User: How does this antibody Fv sit on its target, a Cro/CI family transcriptional regulator from Acetobacter?

Target: MARNRDTKRPPCVQAAINQAGGVLALAKIVGVTPQAVSQWRIVPAHHVHTLSEALKLPLCELLPKRTPAQERA

Starting design: VH: QVQLVQSGAEVKKPGSSVKVSCKASGYTSELSFDNWVRQAPGQGLEWMGEIIPIAGIIYYNEKFKAKATITADKSTSTAYMELSSLRSEDTAVYYCARIYYPRDKIEEYWGQGTTVTVSS VL: DIQMTQSPSSLSASVGDRVTITCRASQDISDYLNWYQQKPGKAPKLLIYYADNLESGVPSRFSGSGSGTDFTFTISSLQPEDIATYFCQQLYSPPSTFGGGTKVEIK

Co-folded model of the target and the binder:
């Protein structure tokens, strides 16, 4: 298992993994395979409320963040 | 310290139903993964299903989908499994197991088992 | 469904012997595999999680290894209290499945 490997996961996906207790635990909460979770670039929108409730995370922690250019516009 | 206590042994006639309870006590997290496993006399272990009460998701082993109904009551920290249309082949010990995943680890707590005997 | 083939189905060994049990998965399950000990009349007890992690309070003579499809469970020096049936379980996808078990006895 590559739990210690440096990976390029988005912060919102990594936060969900950490709070769930791992890739397997997160996968079970949302009804997908561990492989599917490992490929996420964002938390899929239809899972955000379920994860917010189950993991006790604010919805804003699970949503993609604006890029710096969008913030300045 | 988490403890799981299951309901007592049952002797049932064919065609009837039974509902097994599994109550968790002690300090517990709200995010639990509650599993049911059966073991027929002299046989191995068979996974029957899992419920994640906070997420509202249930997984069934297809083999048991028509036989078992898994539910949970979060307010009492109790999981249930109801077995319908009982047959002699359903005679087994039924275990509940509550699983937590703390930081890439696994903590499991098992009930003592509930013996269900189906006989004429 | 992912099938778990466990071998041997039984073994008999002397106190102090090294005991090795294997499980083979019908597809790649990464390291999502647990090992359990079960004594007669008791619930299973988790010994090893995620293929090679020792559960808290489990003696260090127990160990696991493997990834992908081939997994090994080892008791480095068999003790009388290790008489039990041992099971592997895949955690990768529903339905979760157990190996057929290995009954370990003392000669």
């Amino acid at each position: 298992m590559a739990r210690n490997r440096d990976t390029k996961r988005p912060p919102c996906v990594q936060a969900a993994i950490n709070q769930a207790g791992g890739v397997l635990a997160l996968a079970k909460i949302v009804g997908v395979t561990p492989q599917a979770v490992s490929q996420w670039r964002i938390v899929p929108a239809h899972h955000v409320h379920t994860l917010s409730e189950a993991l006790k995370l604010p919805l804003c922690e699970l949503l993609p963040k604006r890029t710096p250019a969008q913030e300045r516009a | 310290q988490v403890q799981l206590v299951q309901s007592g042994a049952e002797v049932k006639k064919p065609g009837s139903s039974v509902k097994v309870s599994c109550k968790a006590s002690g300090y517990t997290s709200e995010l639990s993964f509650d599993n049911w496993v059966r073991q027929a006399p002299g046989q191995g272990l068979e996974w029957m299903g899992e419920i994640i009460p906070i997420a509202g998701i249930i997984y069934y082993n297809e083999k048991f989908k028509a036989k078992a109904t898994i539910t949970a009551d979060k307010s009492t920290s109790t999981a249930y499994m109801e077995l319908s249309s009982l047959r002699s082949e359903d005679t087994a010990v039924y275990y509940c197991a509550r699983i937590y995943y703390p930081r890439d680890k696994i903590e499991e707590y098992w009930g003592q088992g509930t013996t269900v005997t189906v006989s004429s | 469904d992912i099938q778990m083939t466990q071998s041997p189905s039984s073994l008999s060994a002397s106190v102090g012997d090294r005991v090795t049990i294997t499980c083979r998965a019908s597809q790649d399950i990464s390291d999502y595999l647990n090992w359990y000990q079960q004594k007669p009349g008791k619930a299973p007890k988790l010994l090893i999680y995620y293929a090679d992690n020792l559960e808290s309070g489990v003696p260090s003579r127990f160990s696991g290894s493997g990834s992908g499809t081939d997994f090994t469970f080892t008791i480095s020096s068999l003790q009388p209290e290790d008489i039990a049936t041992y099971f592997c379980q895949q955690l990768y996808s529903p339905p979760s499945t157990f190996g057929g078990g290995t009954k370990v006895e003392i000669k």

Reply: All structures and outcomes here are computed, with no experiment behind them. Numbering is sequential along each chain; binder residues carry HC (heavy) or LC (light), and unprefixed residues are the target's.

HC F33 and HC Y101 lie against the helix bearing L24, A25, K28 and I29. K28 also meets HC I52 and HC Y59 and forms a salt bridge with HC E50. LC Y32 spans L24 and P34.

User: The first round combines HC A55->P, HC Y59->R and LC S30->A. The alanine grazes I29, the tyrosine rests on K28 and hydrogen-bonds to its backbone, and the serine has no stable contact. What are these mutations likely to do to binding?

Reply: Likely diminish it. HC R59 keeps the hydrogen bond but loses the packing, HC P55 skims T50, and LC A30 stays free. HC L31 and HC F33 also lose packing against I29, so a looser fit around the helix may be responsible.

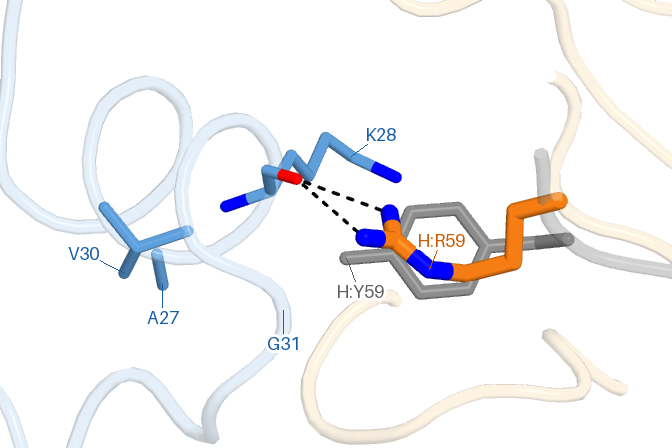
HC Y59->R beside K28 and V30, with the old side chain gray, the new one orange and target residues blue. Only one of the repeated predictions is pictured each time, with dashes for its possible hydrogen bonds; the discussion ignores those that don't recur across predictions.

User: HC E30 pairs with K56, HC A55 grazes I29, and LC Y92 rests on P34. Classify HC E30->Y, HC A55->H and LC Y92->D together: enhancing, neutral or detrimental?

Reply: Strongly detrimental in the prediction, and the pose shifts. HC Y30 and HC H55 lean on K56 and A54 respectively, but the salt bridge disappears and LC D92 hardly reaches P34. Either loss could contribute.

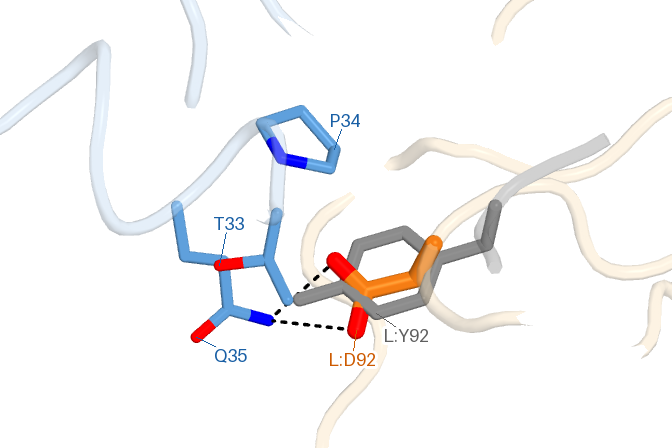
LC Y92->D beside T33, P34 and Q35.

User: HC F33 covers A25, K28 and I29; HC Y101 covers G21, L24 and A25 and hydrogen-bonds to K28; LC Y92 meets P34. With HC F33->Y, HC Y101->R and LC Y92->Q, does the variant retain less affinity than the running best?

Reply: Yes, far less is predicted, and no reliable pose emerges. Added polarity probably suits this largely nonpolar surface poorly, though no single mutation can be blamed.

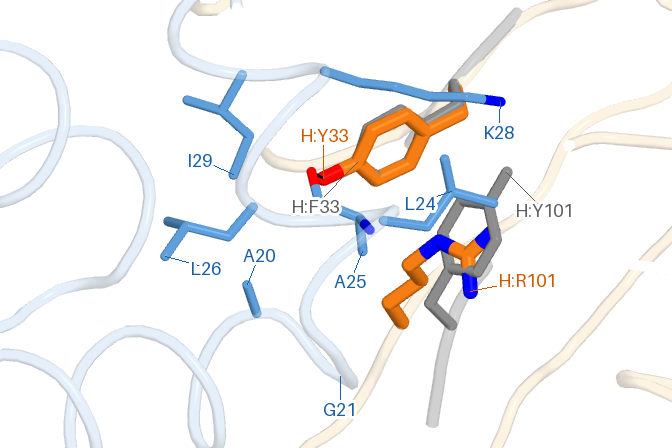
HC Y101->R and HC F33->Y near L24, A25, K28 and I29.

User: HC L31 contacts A20 and I29, HC Y59 holds K28, and LC Y32 spans L24 and P34. Do HC L31->T, HC Y59->L and LC Y32->E leave the target bound more firmly?

Reply: No, much less firmly, as modelled. The placement is too uncertain to assign contacts. One plausible cost is putting a charge against leucine and proline.

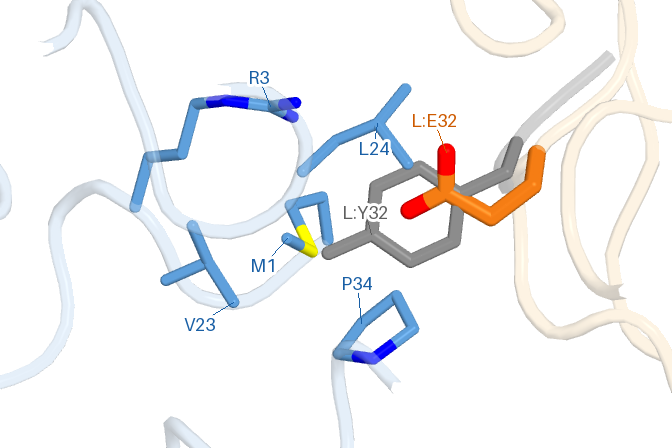
LC Y32->E overlaid on the earlier pose, near L24 and P34.

User: What's HC A55->I alone likely to do, given that the alanine only brushes I29?

Reply: Likely enhance binding, and it becomes the running best. HC I55 nestles against I29, E53 and A54, apparently filling space that alanine's methyl group cannot reach.

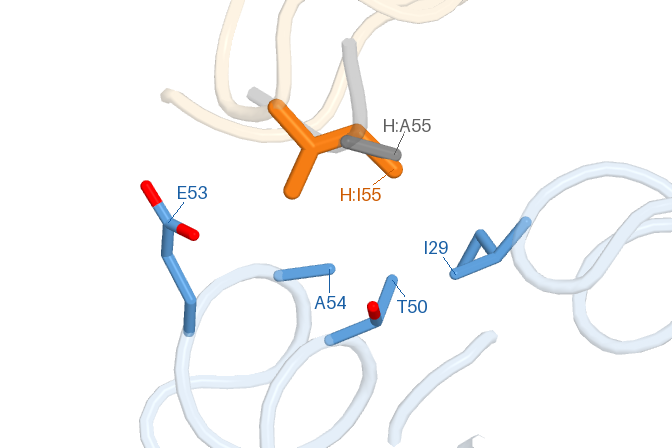
HC A55->I among I29, T50, E53 and A54.

User: Classify HC I55->F, HC R103->I and LC Y32->H. They replace that isoleucine, an arginine skimming G21, and the tyrosine on L24 and P34.

Reply: Predicted to be severely detrimental, with no dependable pose. Phenylalanine may crowd the isoleucine's niche, or histidine may cover the nonpolar patch poorly.

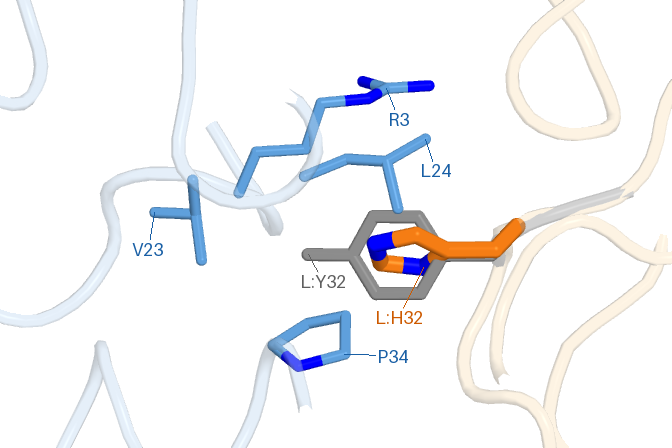
LC Y32->H overlaid on the earlier pose, near V23, L24 and P34.

User: In the running best, HC I54 rests on A54, HC I57 grazes I29, and LC D31 grazes A2. Is less affinity retained with HC I54->L, HC I57->N and LC D31->A?

Reply: Yes, much less is expected, and the binder cannot be placed reliably. These modest original contacts don't explain so large a drop.

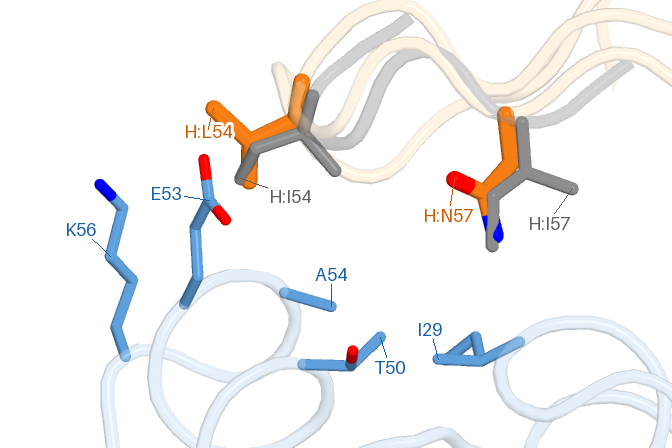
HC I54->L and HC I57->N overlaid on the earlier pose, near I29 and A54.

User: I'm curious whether HC G56->N, HC D104->N and HC E107->G give a firmer hold. Only the aspartate has a steady contact, a backbone-to-backbone hydrogen bond with G21.

Reply: No, the computed hold is about as firm, so the running best stays. None of the new residues engages the target steadily, while LC D31 picks up M1. The G21 bond seems dispensable or compensated.

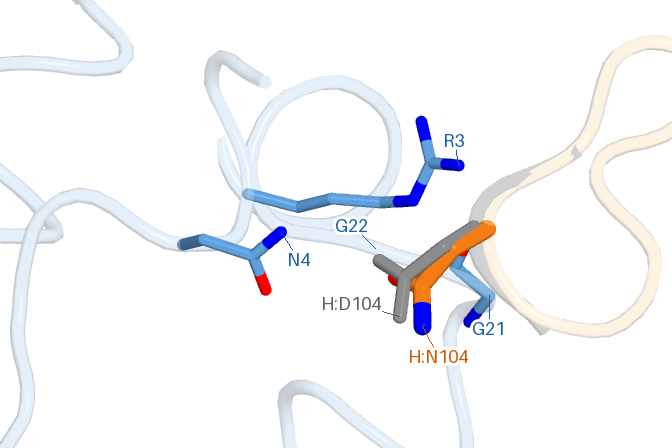
HC D104->N near R3, G21 and G22.

User: HC L31 lies against I29. What's HC L31->I likely to do?

Reply: Likely diminish binding. The isoleucine only brushes Q19, A20, I29 and L55, and HC E30 loses its salt bridge to K56. Branching nearer the backbone probably spoils the fit despite similar hydrophobicity.

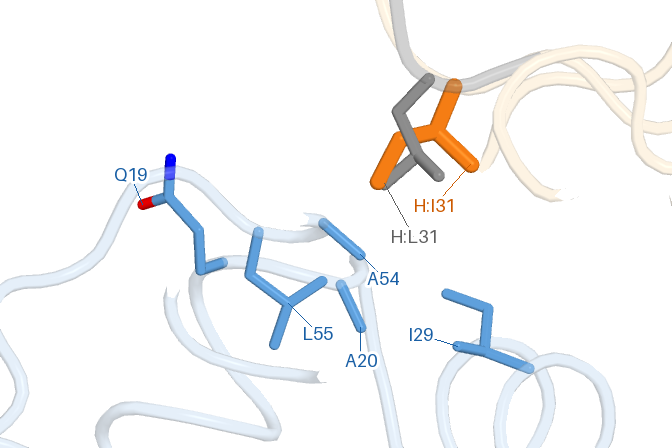
HC L31->I among Q19, A20, I29 and L55.

User: How would you classify HC I57->R, HC P102->I and LC S30->D? The old isoleucine grazes I29; the proline and serine lack lasting contacts.

Reply: Enhancing, by prediction, and all three enter the running best. HC R57 hydrogen-bonds to the I29 backbone and lies along V30. HC I102 skims G21, LC D30 skims A2 and R3, and LC Y92 loses a contact with T33. Arginine's long reach and hydrogen-bonding tip offer a plausible explanation, but this round doesn't isolate it.

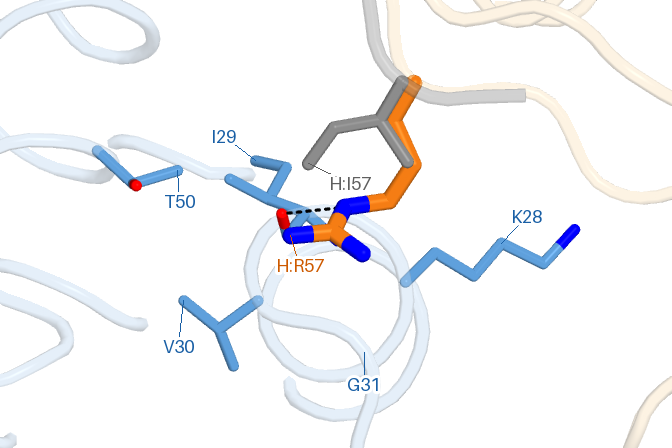
HC I57->R beside I29, V30 and G31.

User: HC R103 brushes G21, HC D104 bonds to its backbone, and LC E55 has no regular partner. Do HC R103->N, HC D104->N and LC E55->Q cost affinity?

Reply: No, predicted affinity is about the same, and they aren't kept. Both G21 contacts persist, and LC Y92 regains T33. A bond between backbones presumably depends little on the side chain.

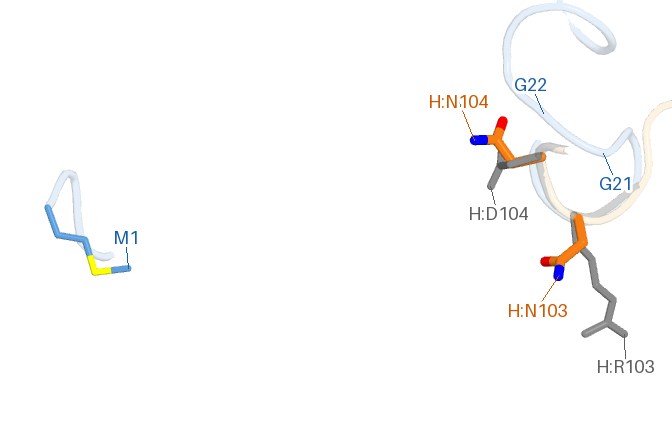
HC D104->N and HC R103->N near M1, G21 and G22.

User: Is the target held more firmly after HC Y101->V, LC Y32->F and LC Y50->A? The first tyrosine meets G21, L24, A25 and K28, the second L24 and P34, and the third grazes M1, R3 and L24.

Reply: No, far less firmly in the prediction, without a trustworthy pose. Removing two rings and another's hydroxyl may dismantle the cover around L24.

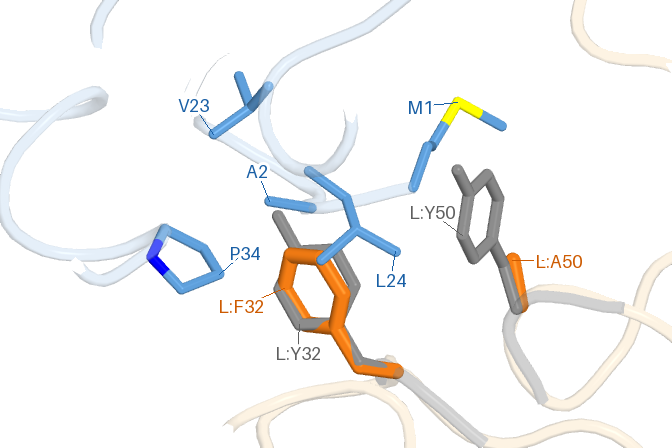
LC Y32->F and LC Y50->A overlaid on the earlier pose, near L24 and P34.

User: LC D31 currently forms a salt bridge with R3. What's LC D31->I likely to do to binding?

Reply: Likely very little, so the aspartate stays. Isoleucine trades the bridge for packing against A2, suggesting that this charge pair is replaceable.

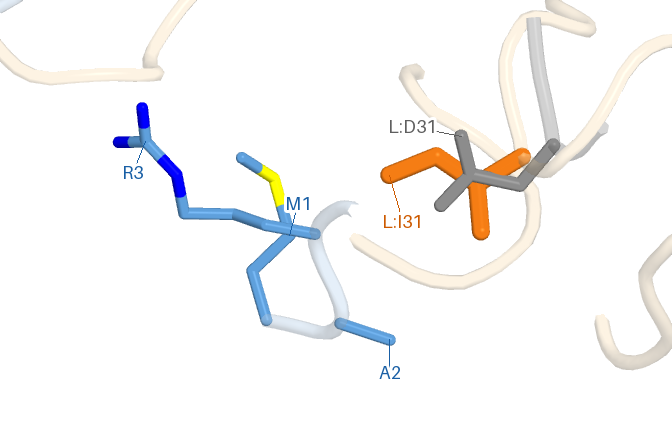
LC D31->I beside M1, A2 and R3.

User: Classify HC F33->V, which replaces the ring over A25, K28 and I29.

Reply: Highly detrimental to predicted affinity. Valine scarcely reaches K28. HC Y101 gains packing there, but HC E50 and HC Y59 lose theirs, and HC I55 loses E53. The ring apparently both covers the helix and seats its neighbours.

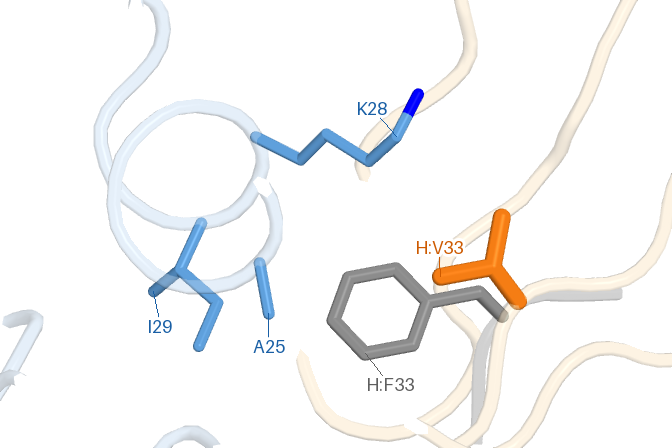
HC F33->V facing A25, K28 and I29.

User: HC R103 just brushes G21. Does the HC R103->N variant retain less affinity than the running best?

Reply: No, about the same is expected, and it isn't carried forward. Asparagine still brushes G21, and LC Y92 adds T33. The arginine's charge seems to matter little.

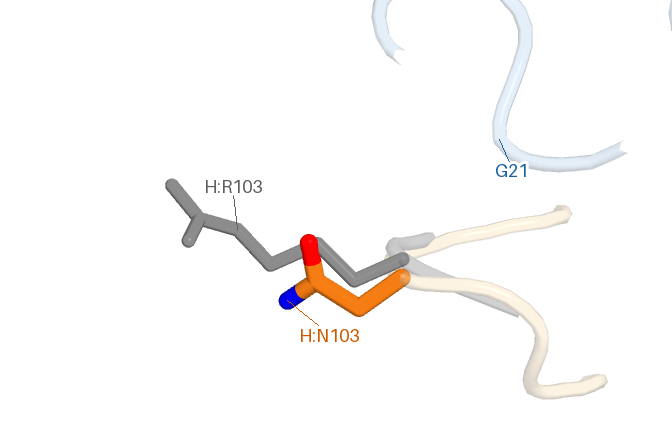
HC R103->N beside G21.

User: Which design is best overall, and what does this target want?

Reply: The best carries HC A55->I, HC I57->R, HC P102->I and LC S30->D. It has a confidently modelled interface and is predicted to improve on the start.

Final design: VH: QVQLVQSGAEVKKPGSSVKVSCKASGYTSELSFDNWVRQAPGQGLEWMGEIIPIIGRIYYNEKFKAKATITADKSTSTAYMELSSLRSEDTAVYYCARIYYIRDKIEEYWGQGTTVTVSS VL: DIQMTQSPSSLSASVGDRVTITCRASQDIDDYLNWYQQKPGKAPKLLIYYADNLESGVPSRFSGSGSGTDFTFTISSLQPEDIATYFCQQLYSPPSTFGGGTKVEIK

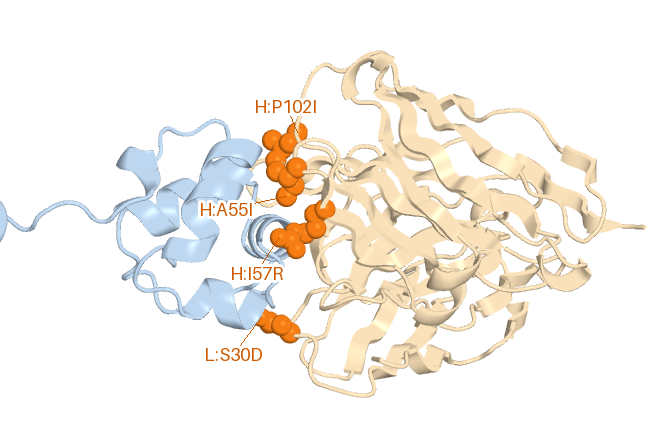
The whole final complex, with the target pale blue, the binder pale orange and side chains differing from the start as orange spheres.

The predictions favor aromatic cover from L24 to I29, most clearly by HC F33 and probably by HC Y101 and LC Y32, which change only in combinations. Around K28, the best design keeps acidic HC E50 and hydrogen-bonding HC Y59. Near I29, the predictions favor leucine at HC 31, isoleucine at HC 55 and possibly arginine at HC 57, while HC 103, HC 104 and LC 31 appear more tolerant. They argue against shrinking the central rings, replacing them with charged side chains, or assuming isoleucine can stand in for leucine.